SafD is a pilin, a subunit of a surface fiber of Salmonella enterica. The site considered here lay along its N-terminal strand and a strand near its other end, where hydrophobic side chains sat close to exposed charges.

Target sequence: AEKLQTTLRVGTYFRAGHVPDGMVLAQGWVTYHGSHSGFRVWSDEQKAGNTPTVLLLSGQQDPRHHIQVRLEGEGWQPDTVSGRGAILRTAADNASFSVVVDGNQEVPADTWTLDFKACALAQEDTDNKQGSFLPNSEQQKSVDIVFSS

Starting 66-residue minibinder: DEKELPVTENTVVIPFPDPDDPDAEPPEYIITNTYDEETDTYEVVITYYNKNGEVVKVETITLPAQ

Folding the sequences together gives this model.
């Protein structure tokens, strides 16, 4: 069975105070053994502003507390078309990304919740579309690299 | 256009305790979330490590997808 797995390792021993841009808060991995062309990682609920990979986390103790972070990693690109996070184009079964501090910040003492989603991406099958998902009229979209005739 | 094959939803916490708190000892932990298409469920495994890198606790939770 093809199962998508995500793993996050949360770093140790953070402390409130000044945190520098690029400080790694967590390392993430996505694993999928089925056929795919890439991975997406994003957050619908914590996306901040116009940059697809930037998230704004609220504090659990005080919701007025915030920390701005970003998704990044070698080969991952912001998805500026959909605004939905980062995409890595790969057929490899595994890929890694990081969650890092976005810009130098003064961070109050709190506990931050990170909510994110991950998926594998597969090339669309030209003869089987889920038309009920598509807005408005369905356009025939085909990448036909295989033909029987 | 591309299909999004099984979506995992993940929630993790990142503690930033007060530097003056002597009881602050945030554990290192790893969360693995696996989506099972056949049952439409998530299996979440949380593994906690002590400062020596040894596993001290493992929790396993099965959750329905949204």
């Amino acid at each position: 069975a093809e199962k998508l797995q995500t793993t996050l390792r949360v770093g140790t021993y953070f402390r409130a105070g000044h945190v520098p841009d690029g400080m790694v808060l967590a390392q993430g991995w996505v694993t999928y053994h089925g056929s795919h062309s890439g991975f997406r990682v994003w957050s619908d609920e914590q996306k901040a502003g116009n940059t697809p990979t930037v998230l704004l986390l609220s504090g659990q103790q005080d919701p007025r507390h915030h920390i701005q972070v970003r998704l990044e990693g070698e080969g991952w690109q912001p998805d500026t078309v959909s605004g939905r996070g980062a995409i890595l184009r790969t057929a490899a079964d595994n890929a890694s990304f990081s969650v890092v501090v976005d810009g130098n910040q003064e961070v109050p003492a709190d506990t931050w919740t990170l909510d994110f989603k991950a998926c594998a991406l597969a090339q669309e099958d030209t003869d089987n579309k889920q038309g009920s998902f598509l807005p408005n009229s369905e356009q025939q979209k085909s990448v036909d690299i295989v033909f029987s005739s | 256009d591309e299909k999004e094959l099984p979506v995992t939803e993940n929630t993790v916490v990142i503690p930033f305790p007060d530097p003056d708190d002597p009881d602050a000892e945030p554990p290192e932990y790893i969360i693995t979330n696996t989506y099972d298409e056949e049952t439409d469920t998530y299996e979440v495994v949380i593994t906690y490590y002590n400062k020596n890198g040894e596993v001290v606790k493992v929790e396993t939770i099965t959750l329905p997808a949204q």

All structures and binding outcomes here were computational estimates, and none was measured. Each round altered the incumbent, the best design so far. Replaced residues belong to the binder, and the partners they touched belong to the target.

Round 1 put arginine in place of Asn10, which lay against target Thr6 and Phe116 and hydrogen-bonded to the latter's backbone. Predicted affinity increased, and the variant became the incumbent. Arg10 kept only the backbone pairing with Phe116, so its contacts did not explain the gain.

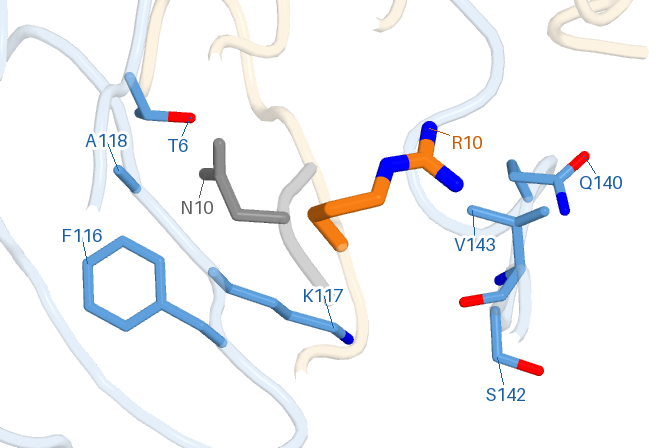
Arginine (orange) in place of Asn10 (gray), with target residues including Thr6 and Phe116 in blue. Dashes in these pictures mark polar contacts in a single prediction; the text follows the consensus of the predictions, so the two can differ.

Round 2 combined isoleucine in place of Val12, aspartate in place of Glu25, glutamine in place of Thr32 and glutamate in place of Pro64. Val12 had paired with target Leu114, Thr32 had touched Gln5 and hydrogen-bonded to Thr7, and the others had little or no contact. The set was predicted to be advantageous and was carried forward. Ile12 added contact with Leu8, while Gln32 merely rested on Thr7. Fuller hydrophobic packing may have helped, though no replacement was tested alone.

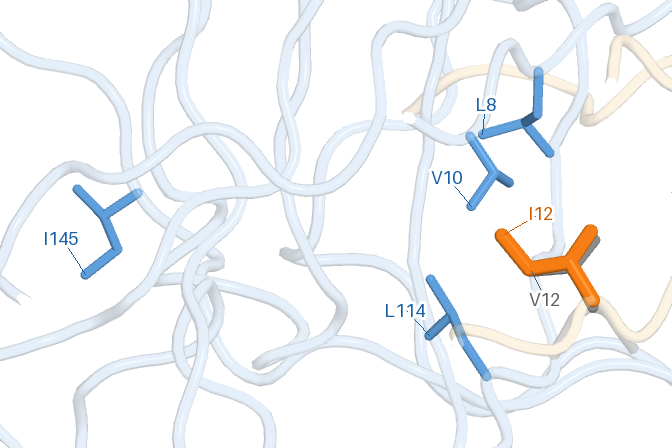
Isoleucine in place of Val12, near target Leu8, Val10 and Leu114.

Round 3 tried threonine in place of Lys3, which paired with the backbone of target Ala122 and lay against Glu124. Predicted affinity fell sharply. Threonine preserved the pairing but lost Glu124, suggesting that a long, positive side chain suited this acidic neighbor.

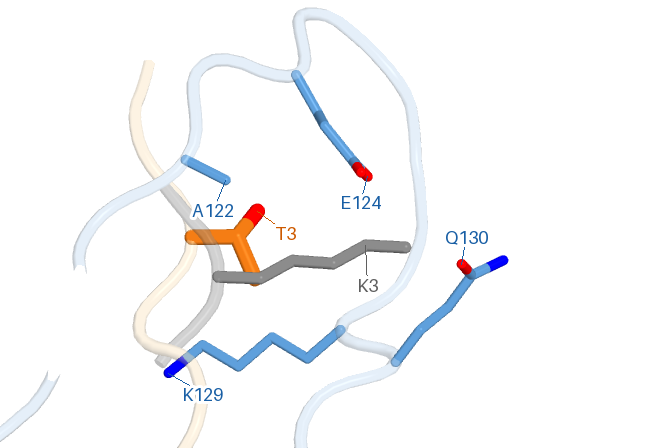
Threonine in place of Lys3, beside target Ala122 and Glu124.

Round 4 brought threonine in place of Val13, serine in place of Asp18, valine in place of Pro19 and tyrosine in place of Lys51. Val13 had touched target Thr111, Pro19 had met Arg15 and Ala16, Asp18 had grazed that same loop, and Lys51 had rested on Tyr13. By the model, the variant was less likely to bind. Val19 lost Ala16 and Tyr51 only skimmed Tyr13, either of which might have contributed.

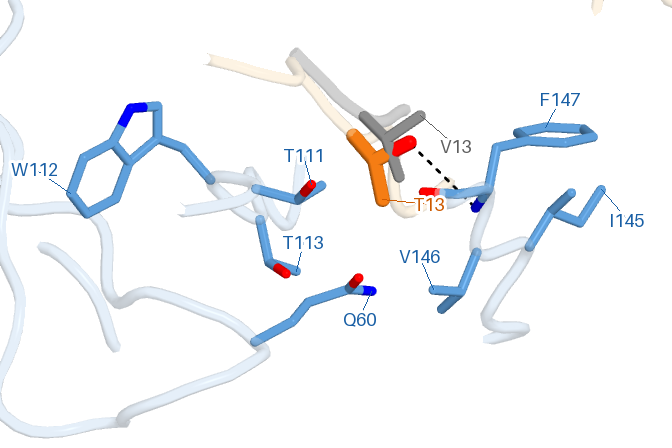
Threonine in place of Val13, near target Thr111, Trp112 and Thr113.

In round 5 came aspartate in place of Glu2, threonine in place of Pro15, glutamate in place of Pro19 and threonine in place of Gln32. Glu2 had bonded to target Ser37 and Arg89, Pro15 had brushed Thr111 and its surroundings, Pro19 had met Arg15 and Ala16, and Gln32 had touched Thr7. The combination was predicted to be damaging. Thr32 regained its earlier contacts, but the shorter Asp2 lost Ser37 and Glu19 scarcely reached Arg15, both possible costs.

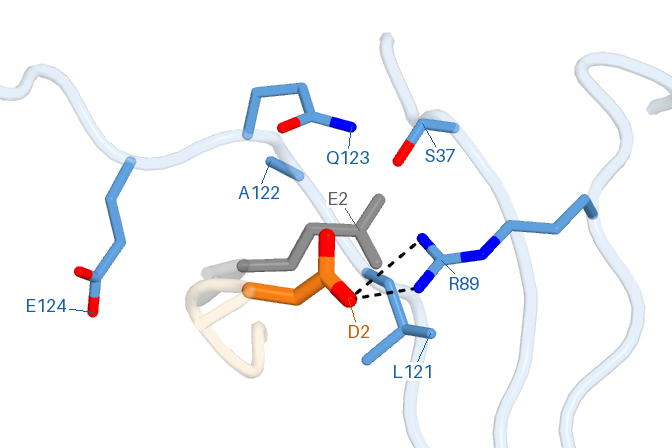
Aspartate in place of Glu2, near target Ser37 and Arg89.

Round 6 placed phenylalanine at the binder's tip, in place of Asp1, which only grazed target Glu124 and Asn128. Predicted affinity decreased. Phe1 made a backbone hydrogen bond to Glu124, but its ring found no packing partner, perhaps a poor bargain in such polar surroundings.

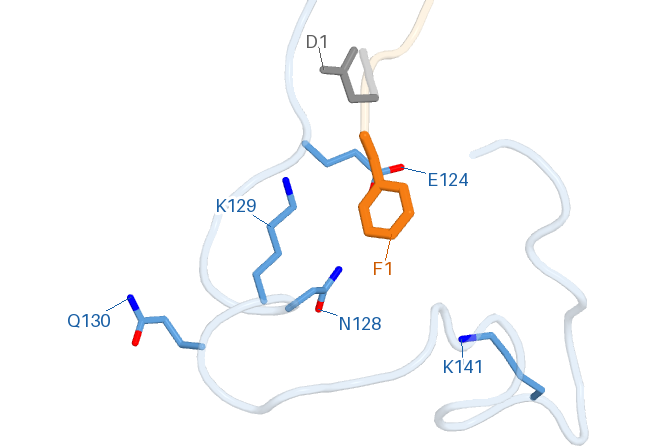
Phenylalanine in place of Asp1, near target Glu124 and Asn128.

Round 7 introduced isoleucine in place of Arg10, asparagine in place of Pro15, arginine in place of Asp18 and glycine in place of Tyr29. Arg10 had paired with target Phe116 and Tyr29 with Val10, while the other two made only glancing contacts. The model judged binding far less likely. Ile10 gained contact with Thr6 and Leu8, and Asn15 with Thr111, but Gly29 lost both pairing and packing at Val10. Flexible glycine may have loosened that strand, although the replacements could not be separated.

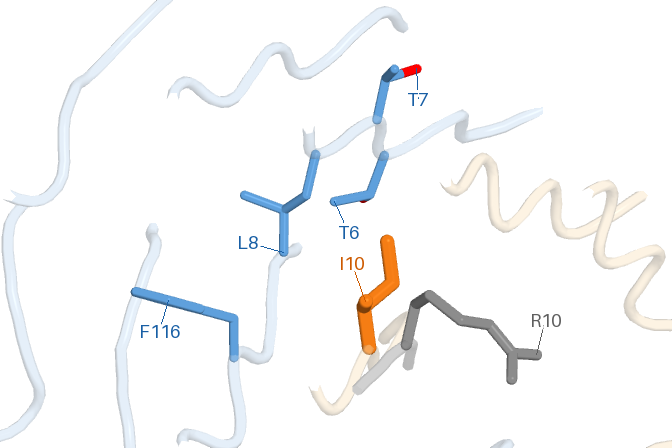
Isoleucine in place of Arg10, near target Thr6, Leu8 and Phe116.

Round 8 tested isoleucine in place of Phe16, whose ring nestled among target residues including Phe14, Val19, Leu25, Val107 and Trp112. This was predicted to be severely damaging, and no reliable bound arrangement emerged. A smaller, branched side chain probably could not fill the pocket as the ring had.

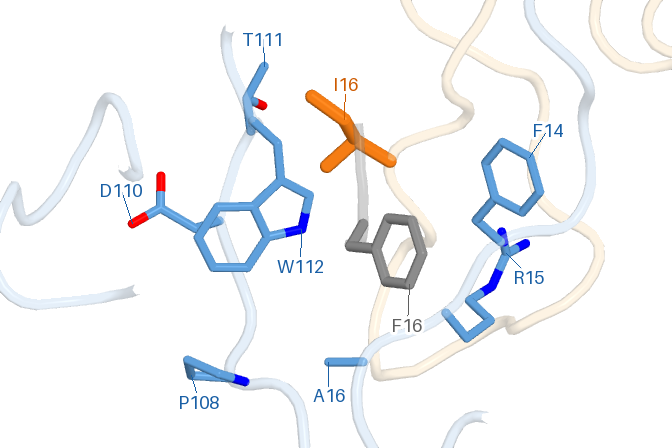
Isoleucine in place of Phe16, overlaid on the incumbent's pose near target Phe14 and Trp112.

Round 9 used alanine in place of Ile14, which sat against target Val10, Phe14 and Leu25 and paired with Trp112. Predicted affinity dropped steeply, and the model could not place the binder with confidence. Alanine's lone methyl group presumably left a hydrophobic gap.

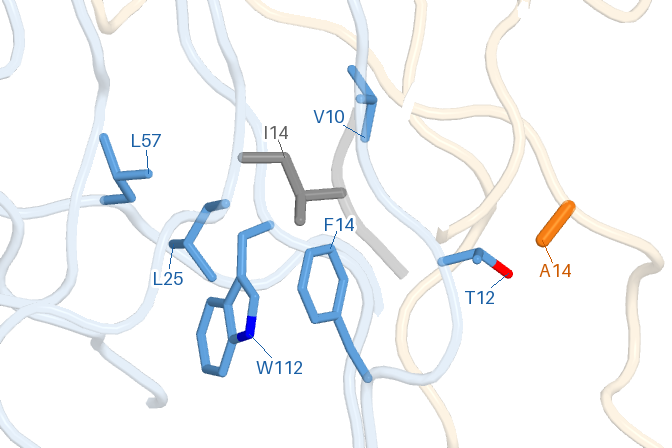
Alanine in place of Ile14, overlaid on the incumbent's pose near target Val10, Phe14 and Leu25.

Round 10 joined asparagine in place of Asp1, lysine in place of Glu4, lysine in place of Leu5 and asparagine in place of Arg10. Asp1 had grazed target Glu124, Glu4 had formed salt bridges with Arg40 and Arg84, Leu5 had engaged Ala120 and Ala122, and Arg10 had paired with Phe116. By the model, binding became much less likely, with no dependable pose. Positive charge facing the arginines was one plausible cause, and giving up leucine's packing was another.

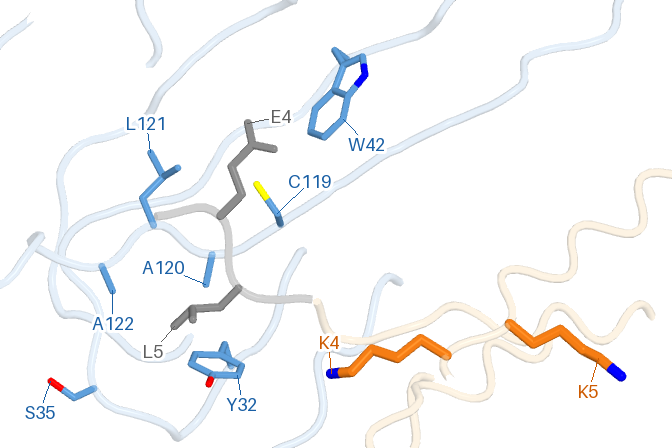
Lysines in place of Glu4 and Leu5, overlaid on the incumbent's pose near target Tyr32, Trp42 and Ala120.

Round 11 tried arginine in place of Lys51, which leaned on target Tyr13. The replacement was predicted to be tolerated, and the incumbent stayed. Arg51 added a hydrogen bond to Tyr13 but approached the like-charged Arg15, effects that may have canceled.

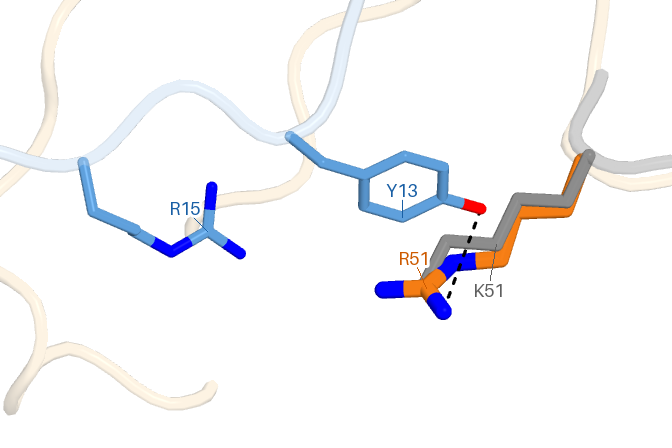
Arginine in place of Lys51 beside target Tyr13 and Arg15, with the old binder overlaid on the new pose.

Round 12 put serine in place of Thr8, which touched target Leu4 and hydrogen-bonded to the backbone of Ala118. Predicted affinity was essentially unchanged, so threonine remained. Serine kept the Leu4 contact and the backbone pairing, suggesting that threonine's methyl group and additional hydrogen bond mattered little.

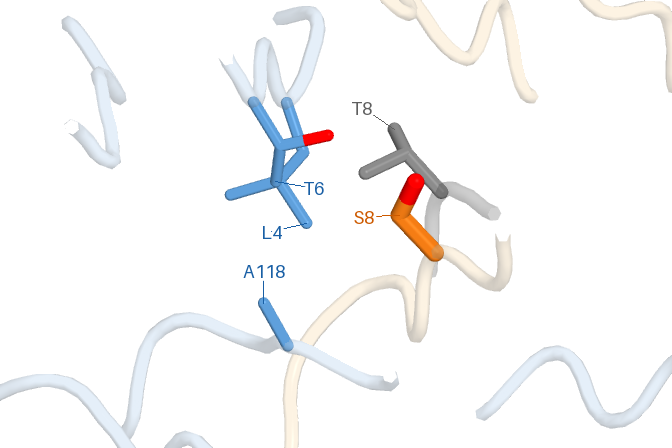
Serine in place of Thr8, near target Leu4, Thr6 and Ala118.

Round 13 examined lysine alone in place of Glu4, the salt-bridge partner of target Arg40 and Arg84. It was predicted to be highly damaging and yielded no trustworthy pose. Attraction had probably turned into repulsion, and this replacement by itself could have accounted for round 10.

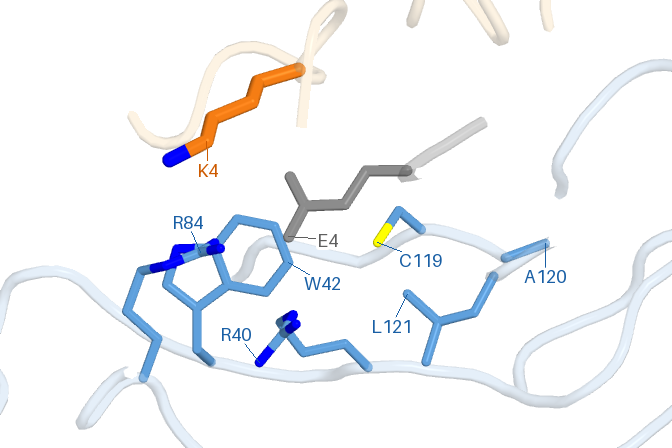
Lysine in place of Glu4, overlaid on the incumbent's pose near target Arg40 and Arg84.

Round 14 grouped tyrosine in place of Pro26, alanine in place of Pro27, serine in place of Glu28 and tyrosine in place of Asn33. The prolines had made little or no contact, Glu28 had touched target Thr12 and formed a salt bridge with Arg9, and Asn33 had paired with Thr6. The model found this variant more likely to bind, making it the incumbent. Tyr26 now lay against Phe14, Ser28 against Gly11 and Thr12, and Tyr33 against Thr6. Together, the added packing may have outweighed the lost salt bridge.

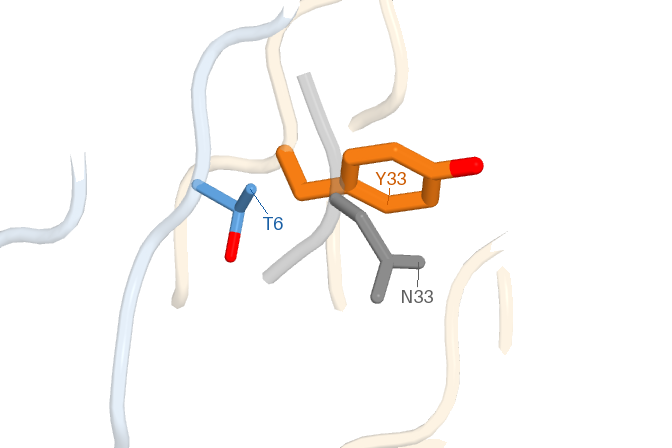
Tyrosine in place of Asn33, beside target Thr6.

Round 15 made asparagine in place of Asp1, proline in place of Ala27, leucine in place of Ser28 and arginine in place of Glu37. Asp1 had bonded to the backbone of target Glu124, Ala27 had brushed Thr12, Ser28 had fitted against Gly11 and Thr12, and Glu37 had sat near the target's Glu2. Predicted affinity decreased greatly. Although both like-charge encounters disappeared, the binder shifted and Leu28 lost Gly11, possibly because it was too bulky.

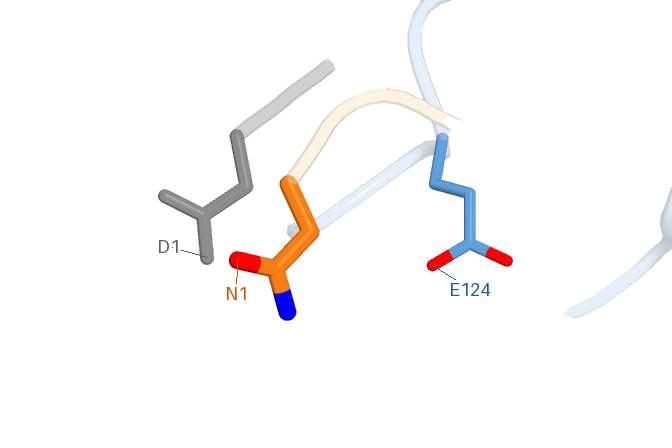
Asparagine in place of Asp1, beside target Glu124.

Round 16 combined tyrosine in place of Glu2, leucine in place of Ile12, lysine in place of Glu37 and serine in place of Ala65. The binder's Glu2 had bonded to target Ser37 and Arg89, and Ile12 had touched Leu8, Ala26, Leu114 and Phe116. Glu37 had neighbored the target's Glu2, and Ala65 its Lys3. The set was predicted to be strongly damaging. Tyr2 gave up the Arg89 salt bridge, Leu12 traded Phe116 for Val10, and positions 37 and 65 lost contact. The salt bridge was a reasonable suspect, but an unproven one.

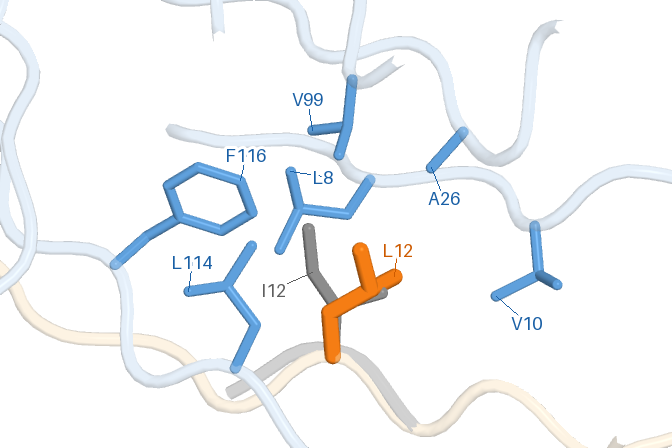
Leucine in place of Ile12, among target Leu8, Val10, Leu114 and Phe116.

Round 17 tested histidine in place of Ser28, which fitted against target Gly11 and Thr12. By the model, the variant was far less likely to bind. His28 held no stable contact, and packing was also lost at distant binder positions. Since leucine had been part of a losing set too, a small side chain seemed to fit best beside this loop.

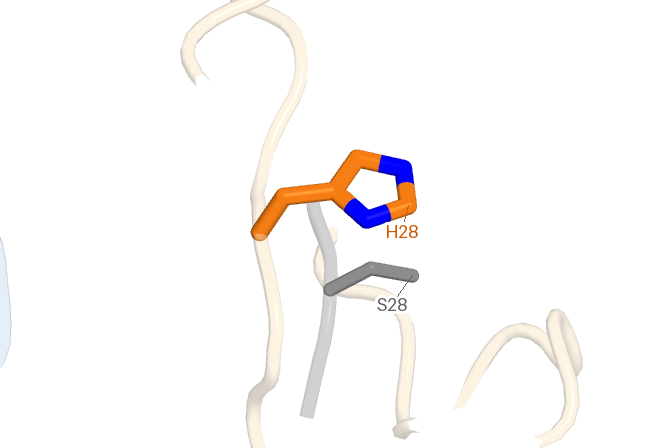
Histidine in place of Ser28, with the old binder overlaid on the new pose and no target residue close enough to draw.

The best design overall came from round 14 and carried the replacements of rounds 1, 2 and 14. Its predicted affinity was far above that of the start, and its interface was modeled with confidence.

Final sequence: DEKELPVTERTIVIPFPDPDDPDADYASYIIQYTYDEETDTYEVVITYYNKNGEVVKVETITLEAQ

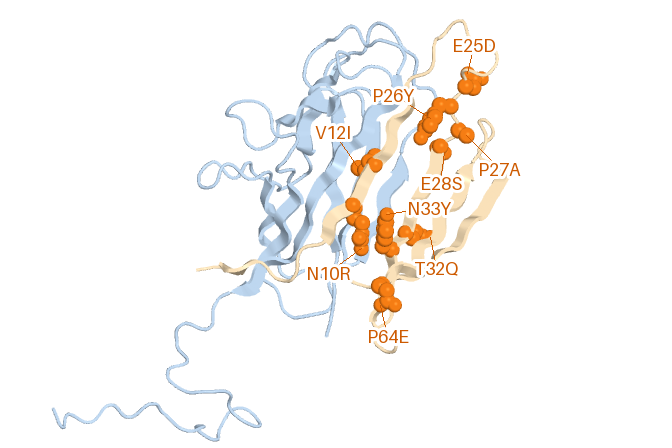
The final complex, with the target pale blue, the binder pale orange and side chains that differ from the start as orange spheres.

The predictions favored a binder whose strands paired with the target's backbone around Trp112 to Ala122 and Thr6 to Val10. On that frame, the clearest needs were aromatic Phe16 and bulky Ile14 in the hydrophobic pocket, acidic Glu4 facing target Arg40 and Arg84, and long, basic Lys3 beside target Glu124. Arginine was preferred to asparagine at position 10, and small serine to histidine at 28. Ile12, Tyr26, Tyr29, Tyr33 and the binder's Glu2 had support only from grouped replacements, while positions 8 and 51 accepted close chemical relatives. The model argued against shrinking the hydrophobic anchors, reversing the charge at position 4, shortening Lys3, or putting a ring at position 1 or 28.